# Nanobody variants against a YokE-like PH domain-containing protein

Target, an Enterococcus YokE-like PH domain-containing protein: MKWIVKKDDLESYRAKFHGKLAGYAEEAKMIALPTPKYFIVVVDEEKIHLIQLDLQFHEKGMQTIMIHEITKLQLGGVVNKKVQIQTPSTTVKLMIKPLAIGIKEEQKALIDRFTRMSR

Starting nanobody, numbered sequentially: DVQLVESGGGLVQAGGSLRLSCAASGFTFDILESYWGRQAPGKGREWVSGIDDETGDTAYASSVKGRFTISRDNAKNTLYLQMNNLKPEDTALYYCAKEVFRGGDTYDYWGQGTQVTVSS

Modelled complex:
């Protein structure tokens, strides 16, 4: 079964979590690992929700990052956007593909949102 | 000590081709992207093409898309730029670069560059 995140999937999660926007991300790994993690990311003014999905589009878990707890947020890369989010308790590394088929506008909005937070 | 060394530049007629190489050494950091940039006389630096080091995905500036191809050989720690159908406006000093993650921040490392001159 092939799994592709669609615009309607993002909108459903945005609405469910009362977010301002939603996008797609993968766990960024500097050394290859056998099981990549996939996320729908929902962002509002206070929180970042990371909803982990499996290859069958079933939820495996959720992590919420409070924006006021972020001590550092850094972005890099032009081809794919790499985002590292640090809080006192955790570090989260994401990769956002700006040209993901069917959701390019949502990916741009997510990247722009994280870019504004790094300032 | 990190080092990036470009080669393969030169003088070529419009419509011609060149292949640039970049040998990298000394990188112990997490590399986010390897890329080529260029600087024409009297102009600022322009990002030309990059590879996401983790995924191998590539992208190109619109001015070179369809004419240039970026590639790598990880065994040789070498980045390449195949430049076809060269135009006079491609004349520039071409640099390879790596954007890295070091100590919680991103940094760029650049080579000295190799000159490409395209005559009409």
């Amino acid at each position: 079964m092939k799994w592709i995140v669609k615009k309607d999937d993002l909108e459903s999660y945005r609405a469910k979590f009362h977010g301002k926007l939603a996008g797609y991300a993968e766990e960024a790994k500097m050394i290859a690992l056998p099981t990549p993690k996939y996320f729908i990311v929902v962002v509002d003014e206070e929180k970042i929700h990371l909803i982990q999905l499996d290859l069958q589009f079933h939820e495996k878990g959720m992590q919420t990052i409070m924006i006021h707890e972020i001590t550092k947020l850094q972005l890099g890369g032009v081809v794919n956007k790499k985002v590292q989010i640090q809080t006192p308790s955790t570090t989260v590394k994401l990769m956002i593909k700006p040209l993901a088929i069917g959701i390019k506008e949502e990916q741009k909005a997510l990247i722009d949102r994280f870019t504004r937070m790094s300032r | 000590d990190v080092q990036l060394v470009e080669s393969g530049g030169g003088l070529v007629q419009a419509g011609g081709s060149l292949r640039l190489s970049c040998a990298a050494s000394g990188f112990t950091f997490d590399i986010l992207e390897s890329y080529w940039g260029r600087q024409a006389p009297g102009k600022g630096r322009e990002w030309v093409s990059g590879i996401d080091d983790e995924t191998g995905d590539t992208a190109y500036a619109s001015s070179v898309k369809g004419r240039f191809t970026i590639s790598r050989d990880n065994a040789k720690n070498t980045l390449y730029l195949q430049m076809n159908n060269l135009k006079p406006e491609d004349t520039a000093l071409y640099y390879c670069a790596k954007e890295v993650f070091r100590g919680g921040d991103t940094y760029d490392y650049w080579g000295q560059g190799t000159q490409v001159t395209v005559s009409s």

The structures and binding effects described here may be plausible, but all are computed rather than measured.

## CDR3 and the target's strands

Step 1. Is D105R predicted to be favourable or unfavourable for binding?

Result: Unfavourable, so the starting design remains the current lead. Binder Asp105 forms a salt bridge with target Lys72 and a hydrogen bond with Gln74. The arginine variant cannot be placed reliably, perhaps because two positive charges now meet.

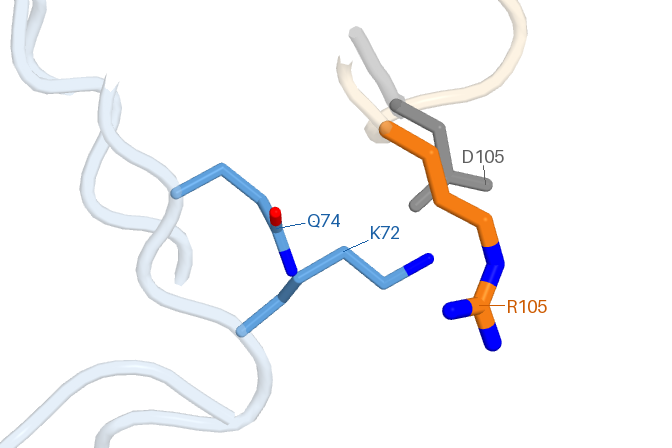
D105R beside target Lys72 and Gln74, with the old side chain gray, the new one orange and target residues blue. Each close-up shows one of several predicted models, with close polar atoms joined by dashes; the description keeps to bonds found in a majority of the models.

Step 2. Is F101W expected to bind better than the current lead, worse, or the same?

Result: Better, and it is carried forward. Binder Phe101 rests against target Gln84, while tryptophan also reaches Gln74 and Lys82. The broader ring probably covers more strand surface, outweighing a lost contact between binder Asp30 and target Met30.

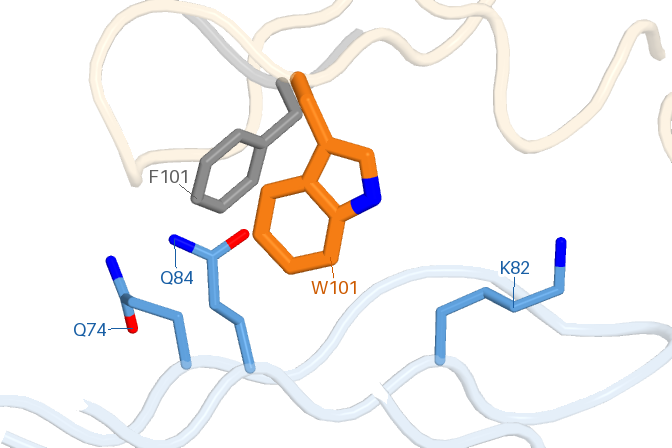
F101W with target Gln74, Lys82 and Gln84.

## CDR2 near target Asn80

Step 3. Does D52L make the modelled association less stable?

Result: Yes, far less stable. Binder Asp52 lies against target Val79, hydrogen-bonds to Asn80 and pairs with Lys82. Leucine is similar in size but can make neither polar interaction, which may explain why no dependable binding arrangement emerges.

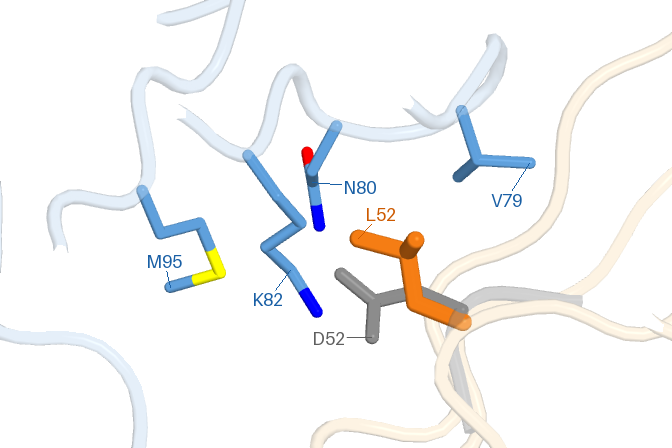
D52L overlaid on the earlier pose, with target Val79, Asn80 and Lys82.

Step 4. Is I51E/D52E predicted to strengthen or weaken binding?

Result: Predicted to weaken it greatly, leaving the binder's placement uncertain. Binder Ile51 only grazes target Val79, but a charge there could disturb the nanobody's own packing. Glu52 keeps its charge yet may be too long. Either change could be responsible.

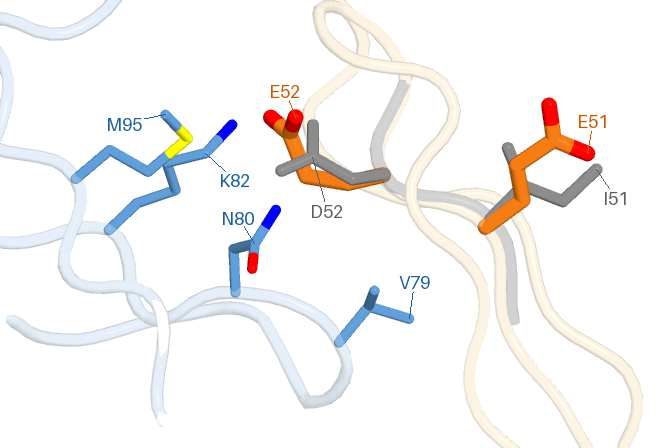
I51E/D52E overlaid on the earlier pose, with target Val79, Asn80 and Lys82.

## CDR3 and CDR1 along target residues 72–79

Step 5. Is G103W favourable or unfavourable for predicted binding?

Result: Unfavourable. Both residues merely brush target Lys72, which gains a hydrogen bond to the backbone of binder Gly104. The contacts do not explain the decline.

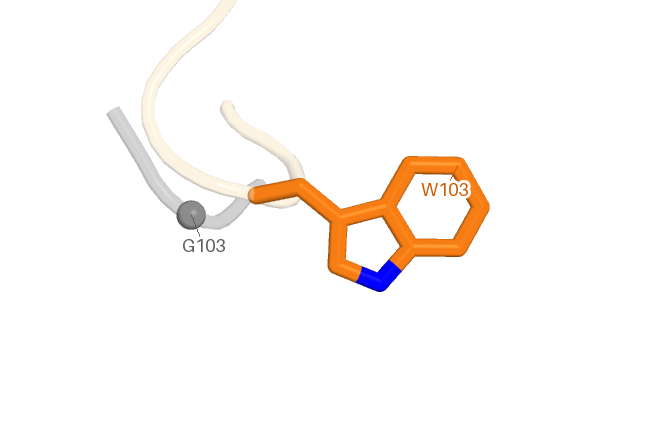
G103W, with no target residue close enough to draw.

Step 6. Is predicted binding better, worse or the same with G103S?

Result: About the same, so glycine stays. Serine also just skims target Lys72, and its hydroxyl finds no partner on the target.

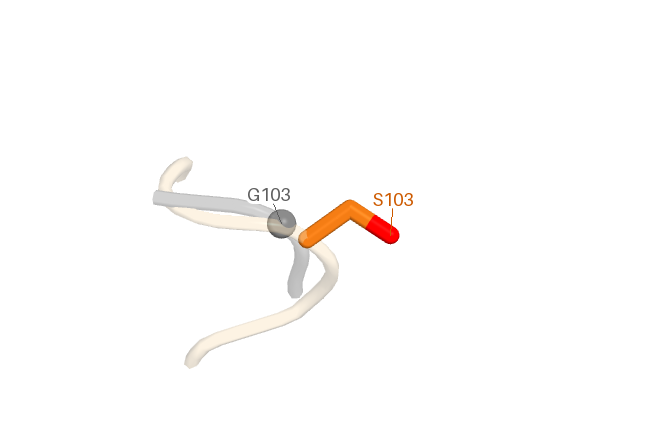
G103S, with no target residue near enough to show.

Step 7. Does E33D/E99S make the computed association less stable?

Result: Yes, much less stable. Binder Glu33 lies along target Gly77, Val78 and Val79, hydrogen-bonding to both valine backbones. Aspartate keeps only the Gly77 contact and the Val78 bond. Binder Glu99 touches target Gly76 and bonds to the Gly77 backbone, whereas serine makes no lasting contact. Both replacements seem too short, though their effects cannot be separated.

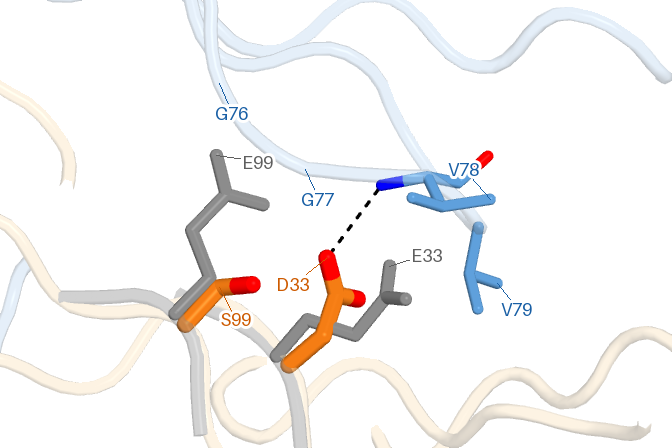
E33D/E99S with target Gly76, Gly77, Val78 and Val79.

Step 8. Is T106I predicted to strengthen or weaken binding?

Result: Neither, and it is not kept. Binder Thr106 grazes target Leu75 and Gly76. Isoleucine settles against target Gln74, and the binder's Gly104 backbone bonds to target Gln84 and Gln86. Losses may offset this: binder Trp101 and Asp105 release target Gln74, and binder Glu54 loses its salt bridge to target Lys82.

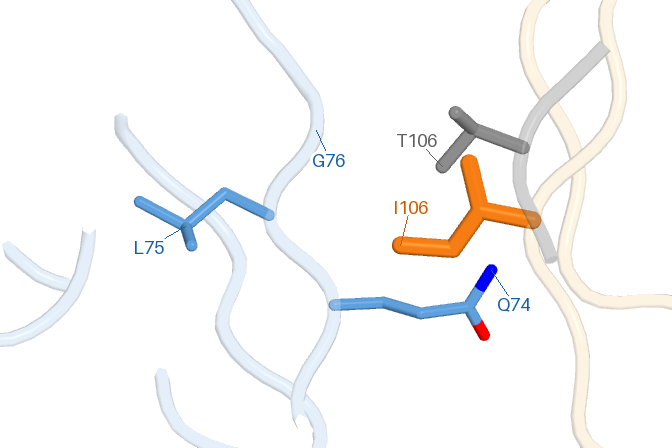
T106I with target Gln74, Leu75 and Gly76.

Step 9. Is R102D/T106D expected to be favourable or unfavourable for binding?

Result: Strongly unfavourable, with no reliable model of the complex. Binder Arg102 has no persistent target contact and Thr106 very little, so lost contacts do not explain it. Added negative charge around binder Asp105 might distort CDR3.

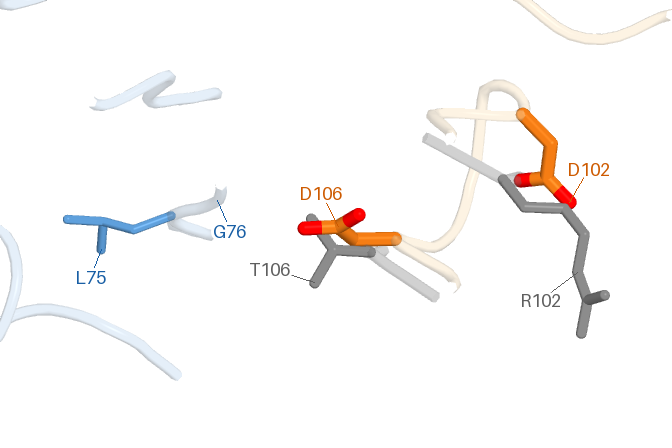
R102D/T106D overlaid on the earlier pose, with target Leu75 and Gly76.

Step 10. Is L32R/E33S predicted to bind better, worse or the same?

Result: Far worse, and the binder has no clear placement. Binder Leu32 sits against target Gly76 and Lys82, where arginine could be repelled. Ser33 probably cannot reach the target backbone that Glu33 holds. Either or both may matter.

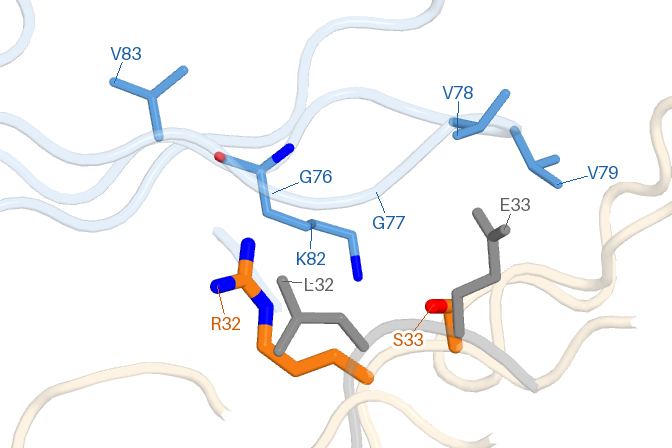
L32R/E33S overlaid on the earlier pose, with target Gly76, Val78, Val79 and Lys82.

## CDR2 and the target's loops

Step 11. Does E54Q/Y107V make the modelled association less stable?

Result: No, it becomes more stable, and both changes join the current lead. Binder Glu54 touches target Lys29, bonds to its backbone and pairs with Lys82. Glutamine gives up that salt bridge but keeps Lys29, meets target Ala28 and Met95, and bonds to the Glu27 backbone, plausibly because its amide can donate hydrogen bonds.

Binder Asp30 regains target Met30, while binder Asp105 loses its bond to target Gln74. Neither residue at binder position 107 holds the target steadily, so E54Q looks the likelier contributor, but it is not tested alone.

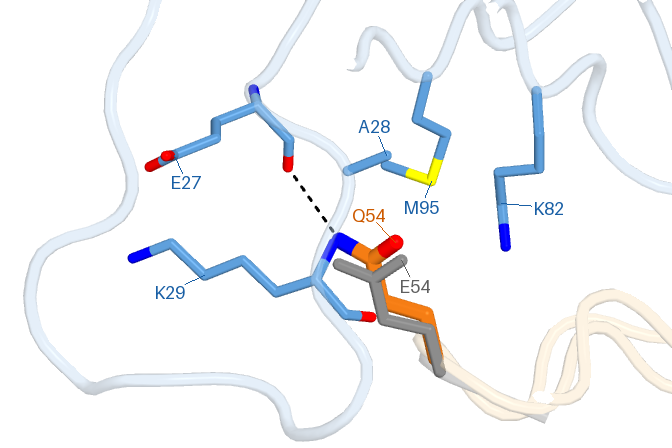
E54Q with target Glu27, Ala28, Lys29, Lys82 and Met95.

Step 12. Is D57S predicted to strengthen or weaken binding?

Result: Predicted to weaken it greatly. In the current lead, Asp57 hydrogen-bonds to target Asn80 and forms a salt bridge with Lys97. Short, uncharged serine probably cannot stand in, and the variant's position on the target is unresolved.

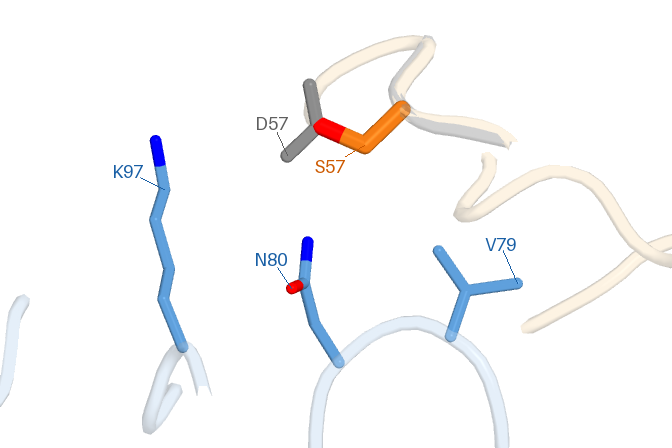
D57S overlaid on the earlier pose, with target Val79, Asn80 and Lys97.

Step 13. Is A59W favourable or unfavourable for computed binding?

Result: Strongly unfavourable. Binder Ala59 touches target Val79, and tryptophan adds target Leu99. However, binder Glu33 loses its contact with target Gly77 and its backbone bonds to Val78 and Val79. The bulky ring seems to push this loop away.

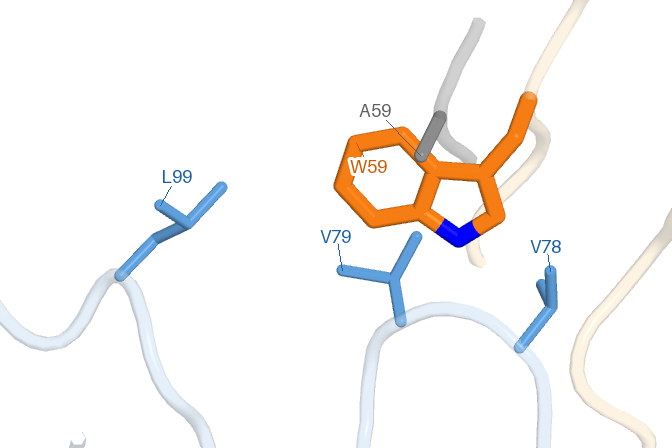
A59W with target Val78, Val79 and Leu99.

## Around target Gly76, Val79 and Lys82

Step 14. Is T106M expected to bind better, worse or the same?

Result: About the same, so threonine stays. Where threonine hardly engages, methionine spreads over target Gln74, Leu75, Lys82, Val83 and Gln84, and its backbone bonds to Gln74. Meanwhile binder Leu32, Asp57 and Trp101 lose target Gly76, Lys97 and Gln74, respectively. The gains and losses apparently cancel.

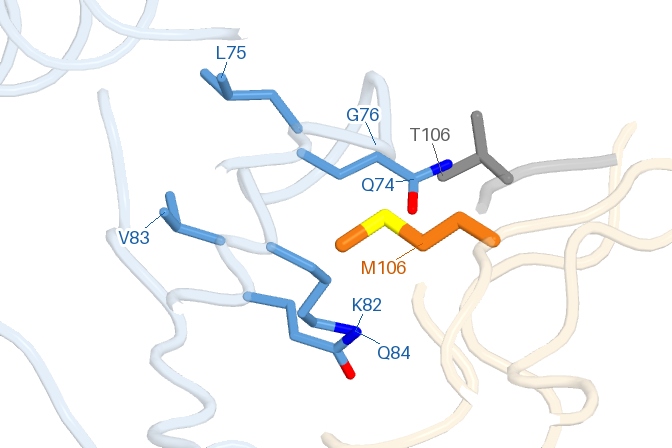
T106M with target Gln74, Leu75, Lys82, Val83 and Gln84.

Step 15. Does L32I make the predicted association less stable?

Result: No, it becomes more stable, and Ile32 is carried forward. Like leucine, it contacts target Gly76 and Lys82. Binder Asp52 loses its hydrogen bond to target Asn80, and binder Asp57 its salt bridge to target Lys97. The contacts do not account for the gain, though branching nearer the backbone may fit more snugly.

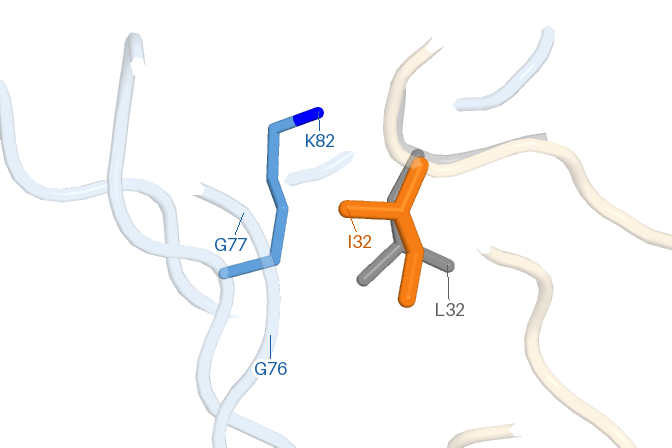
L32I with target Gly76, Gly77 and Lys82.

Step 16. Is D52Y/Q54E predicted to strengthen or weaken binding?

Result: Predicted to weaken it greatly, with no trustworthy placement. Tyrosine replaces binder Asp52's salt bridge to target Lys82 with bulk, while Q54E removes the amide that probably bonds to target Glu27. Earlier leads tolerate Glu54, making tyrosine the stronger suspect.

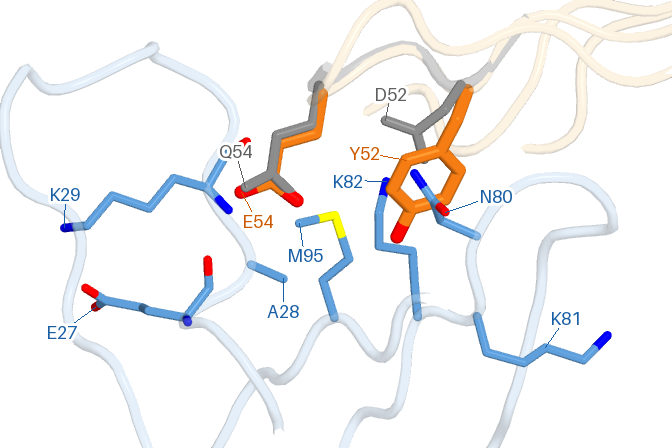
D52Y/Q54E overlaid on the earlier pose, with target Glu27, Lys29, Asn80 and Lys82.

Step 17. Is E99W predicted to be favourable or unfavourable for binding?

Result: Unfavourable. Tryptophan lies against target Gly76 and Gly77 but lacks binder Glu99's hydrogen bond to the Gly77 backbone. New contacts elsewhere in CDR3, including Trp101 with target Lys93, apparently do not compensate.

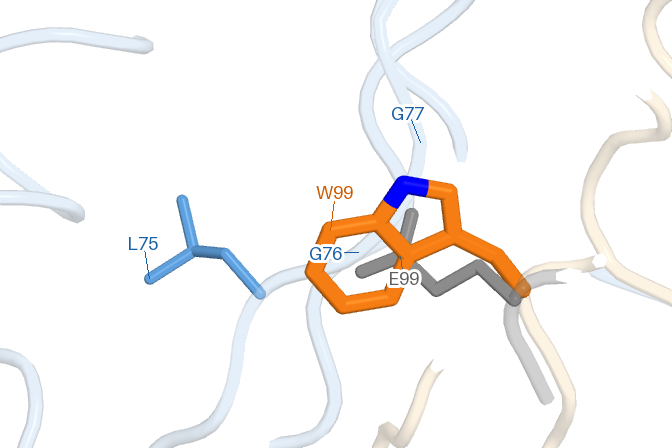
E99W with target Leu75, Gly76 and Gly77.

Step 18. Is modelled binding better, worse or the same with I51L?

Result: About the same, and it is not kept. Both residues only brush target Val79. Binder Gln54 loses target Met95, while the Asp52 and Asp57 interactions lost in step 15 return, suggesting that these alone are not decisive.

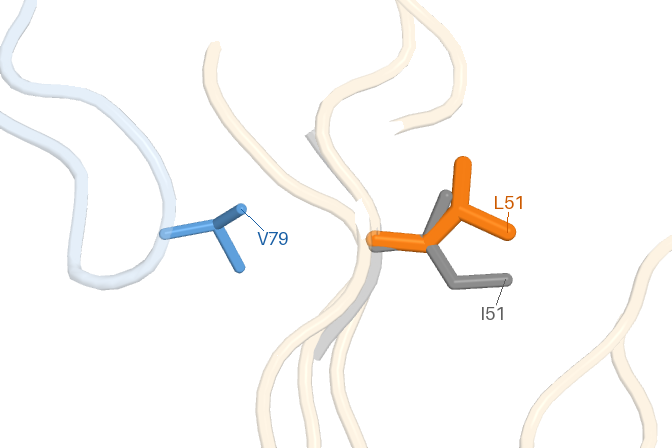
I51L with target Val79.

Step 19. Does D52F make the computed association less stable?

Result: Yes, far less stable, and no convincing complex emerges. Phenylalanine cannot form binder Asp52's salt bridge with target Lys82 and may crowd Val79 and Asn80. Every variant replacing Asp52 fares badly, suggesting a need for both its charge and its compact size.

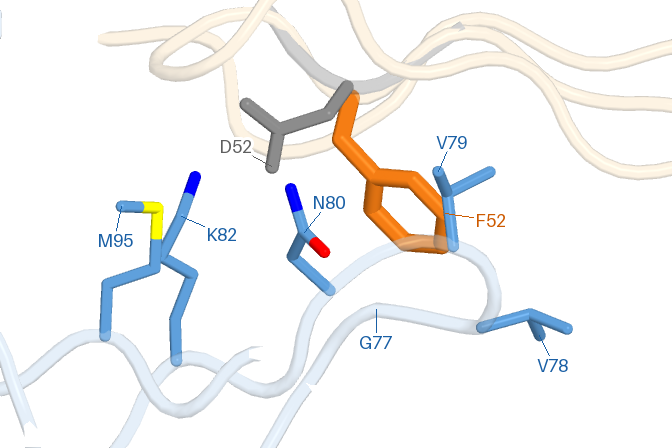
D52F overlaid on the earlier pose, with target Val79, Asn80 and Lys82.

## The whole interface

The best design in the series carries L32I/E54Q/F101W/Y107V. It is predicted to bind far better than the start, with a confidently modelled interface.

Final sequence: DVQLVESGGGLVQAGGSLRLSCAASGFTFDIIESYWGRQAPGKGREWVSGIDDQTGDTAYASSVKGRFTISRDNAKNTLYLQMNNLKPEDTALYYCAKEVWRGGDTVDYWGQGTQVTVSS

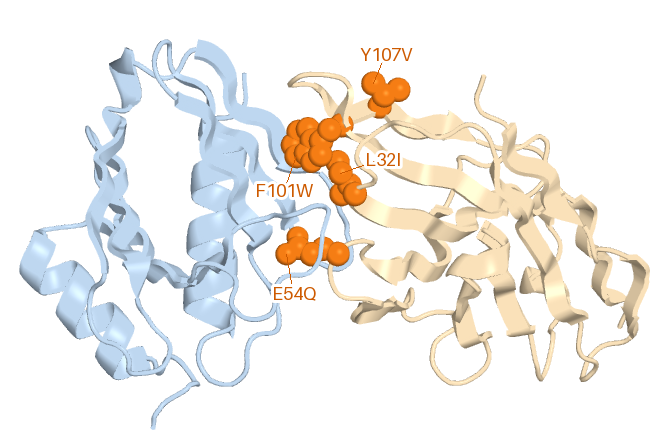
The final complex, with the target pale blue, the binder pale orange and side chains that differ from the start as orange spheres.

The predictions favour a polar grip on the target's 77–80 loop and nearby lysines. Binder Glu33 and Glu99 have the length to reach the loop's backbone, while binder Asp52, Asp57 and Asp105 meet target Lys82, Asn80 and Lys72, respectively.

Around that grip, they favour a binder with a broad aromatic ring at 101, isoleucine at 32, a small residue at 59 and probably a neutral amide at 54. Binder Trp47 and Thr55 also contact the target but are never varied. Modest changes at binder positions 51 and 103, or extra hydrophobic contact at 106, bring no predicted gain.

In the binder, avoid replacing Asp52 or Asp57, shortening the two glutamates together, reversing the charge at 105, placing acids at both 102 and 106, or putting tryptophan at 59, 99 or 103. Added contact appears to be a poor trade when it costs hydrogen bonds to the target loop's backbone.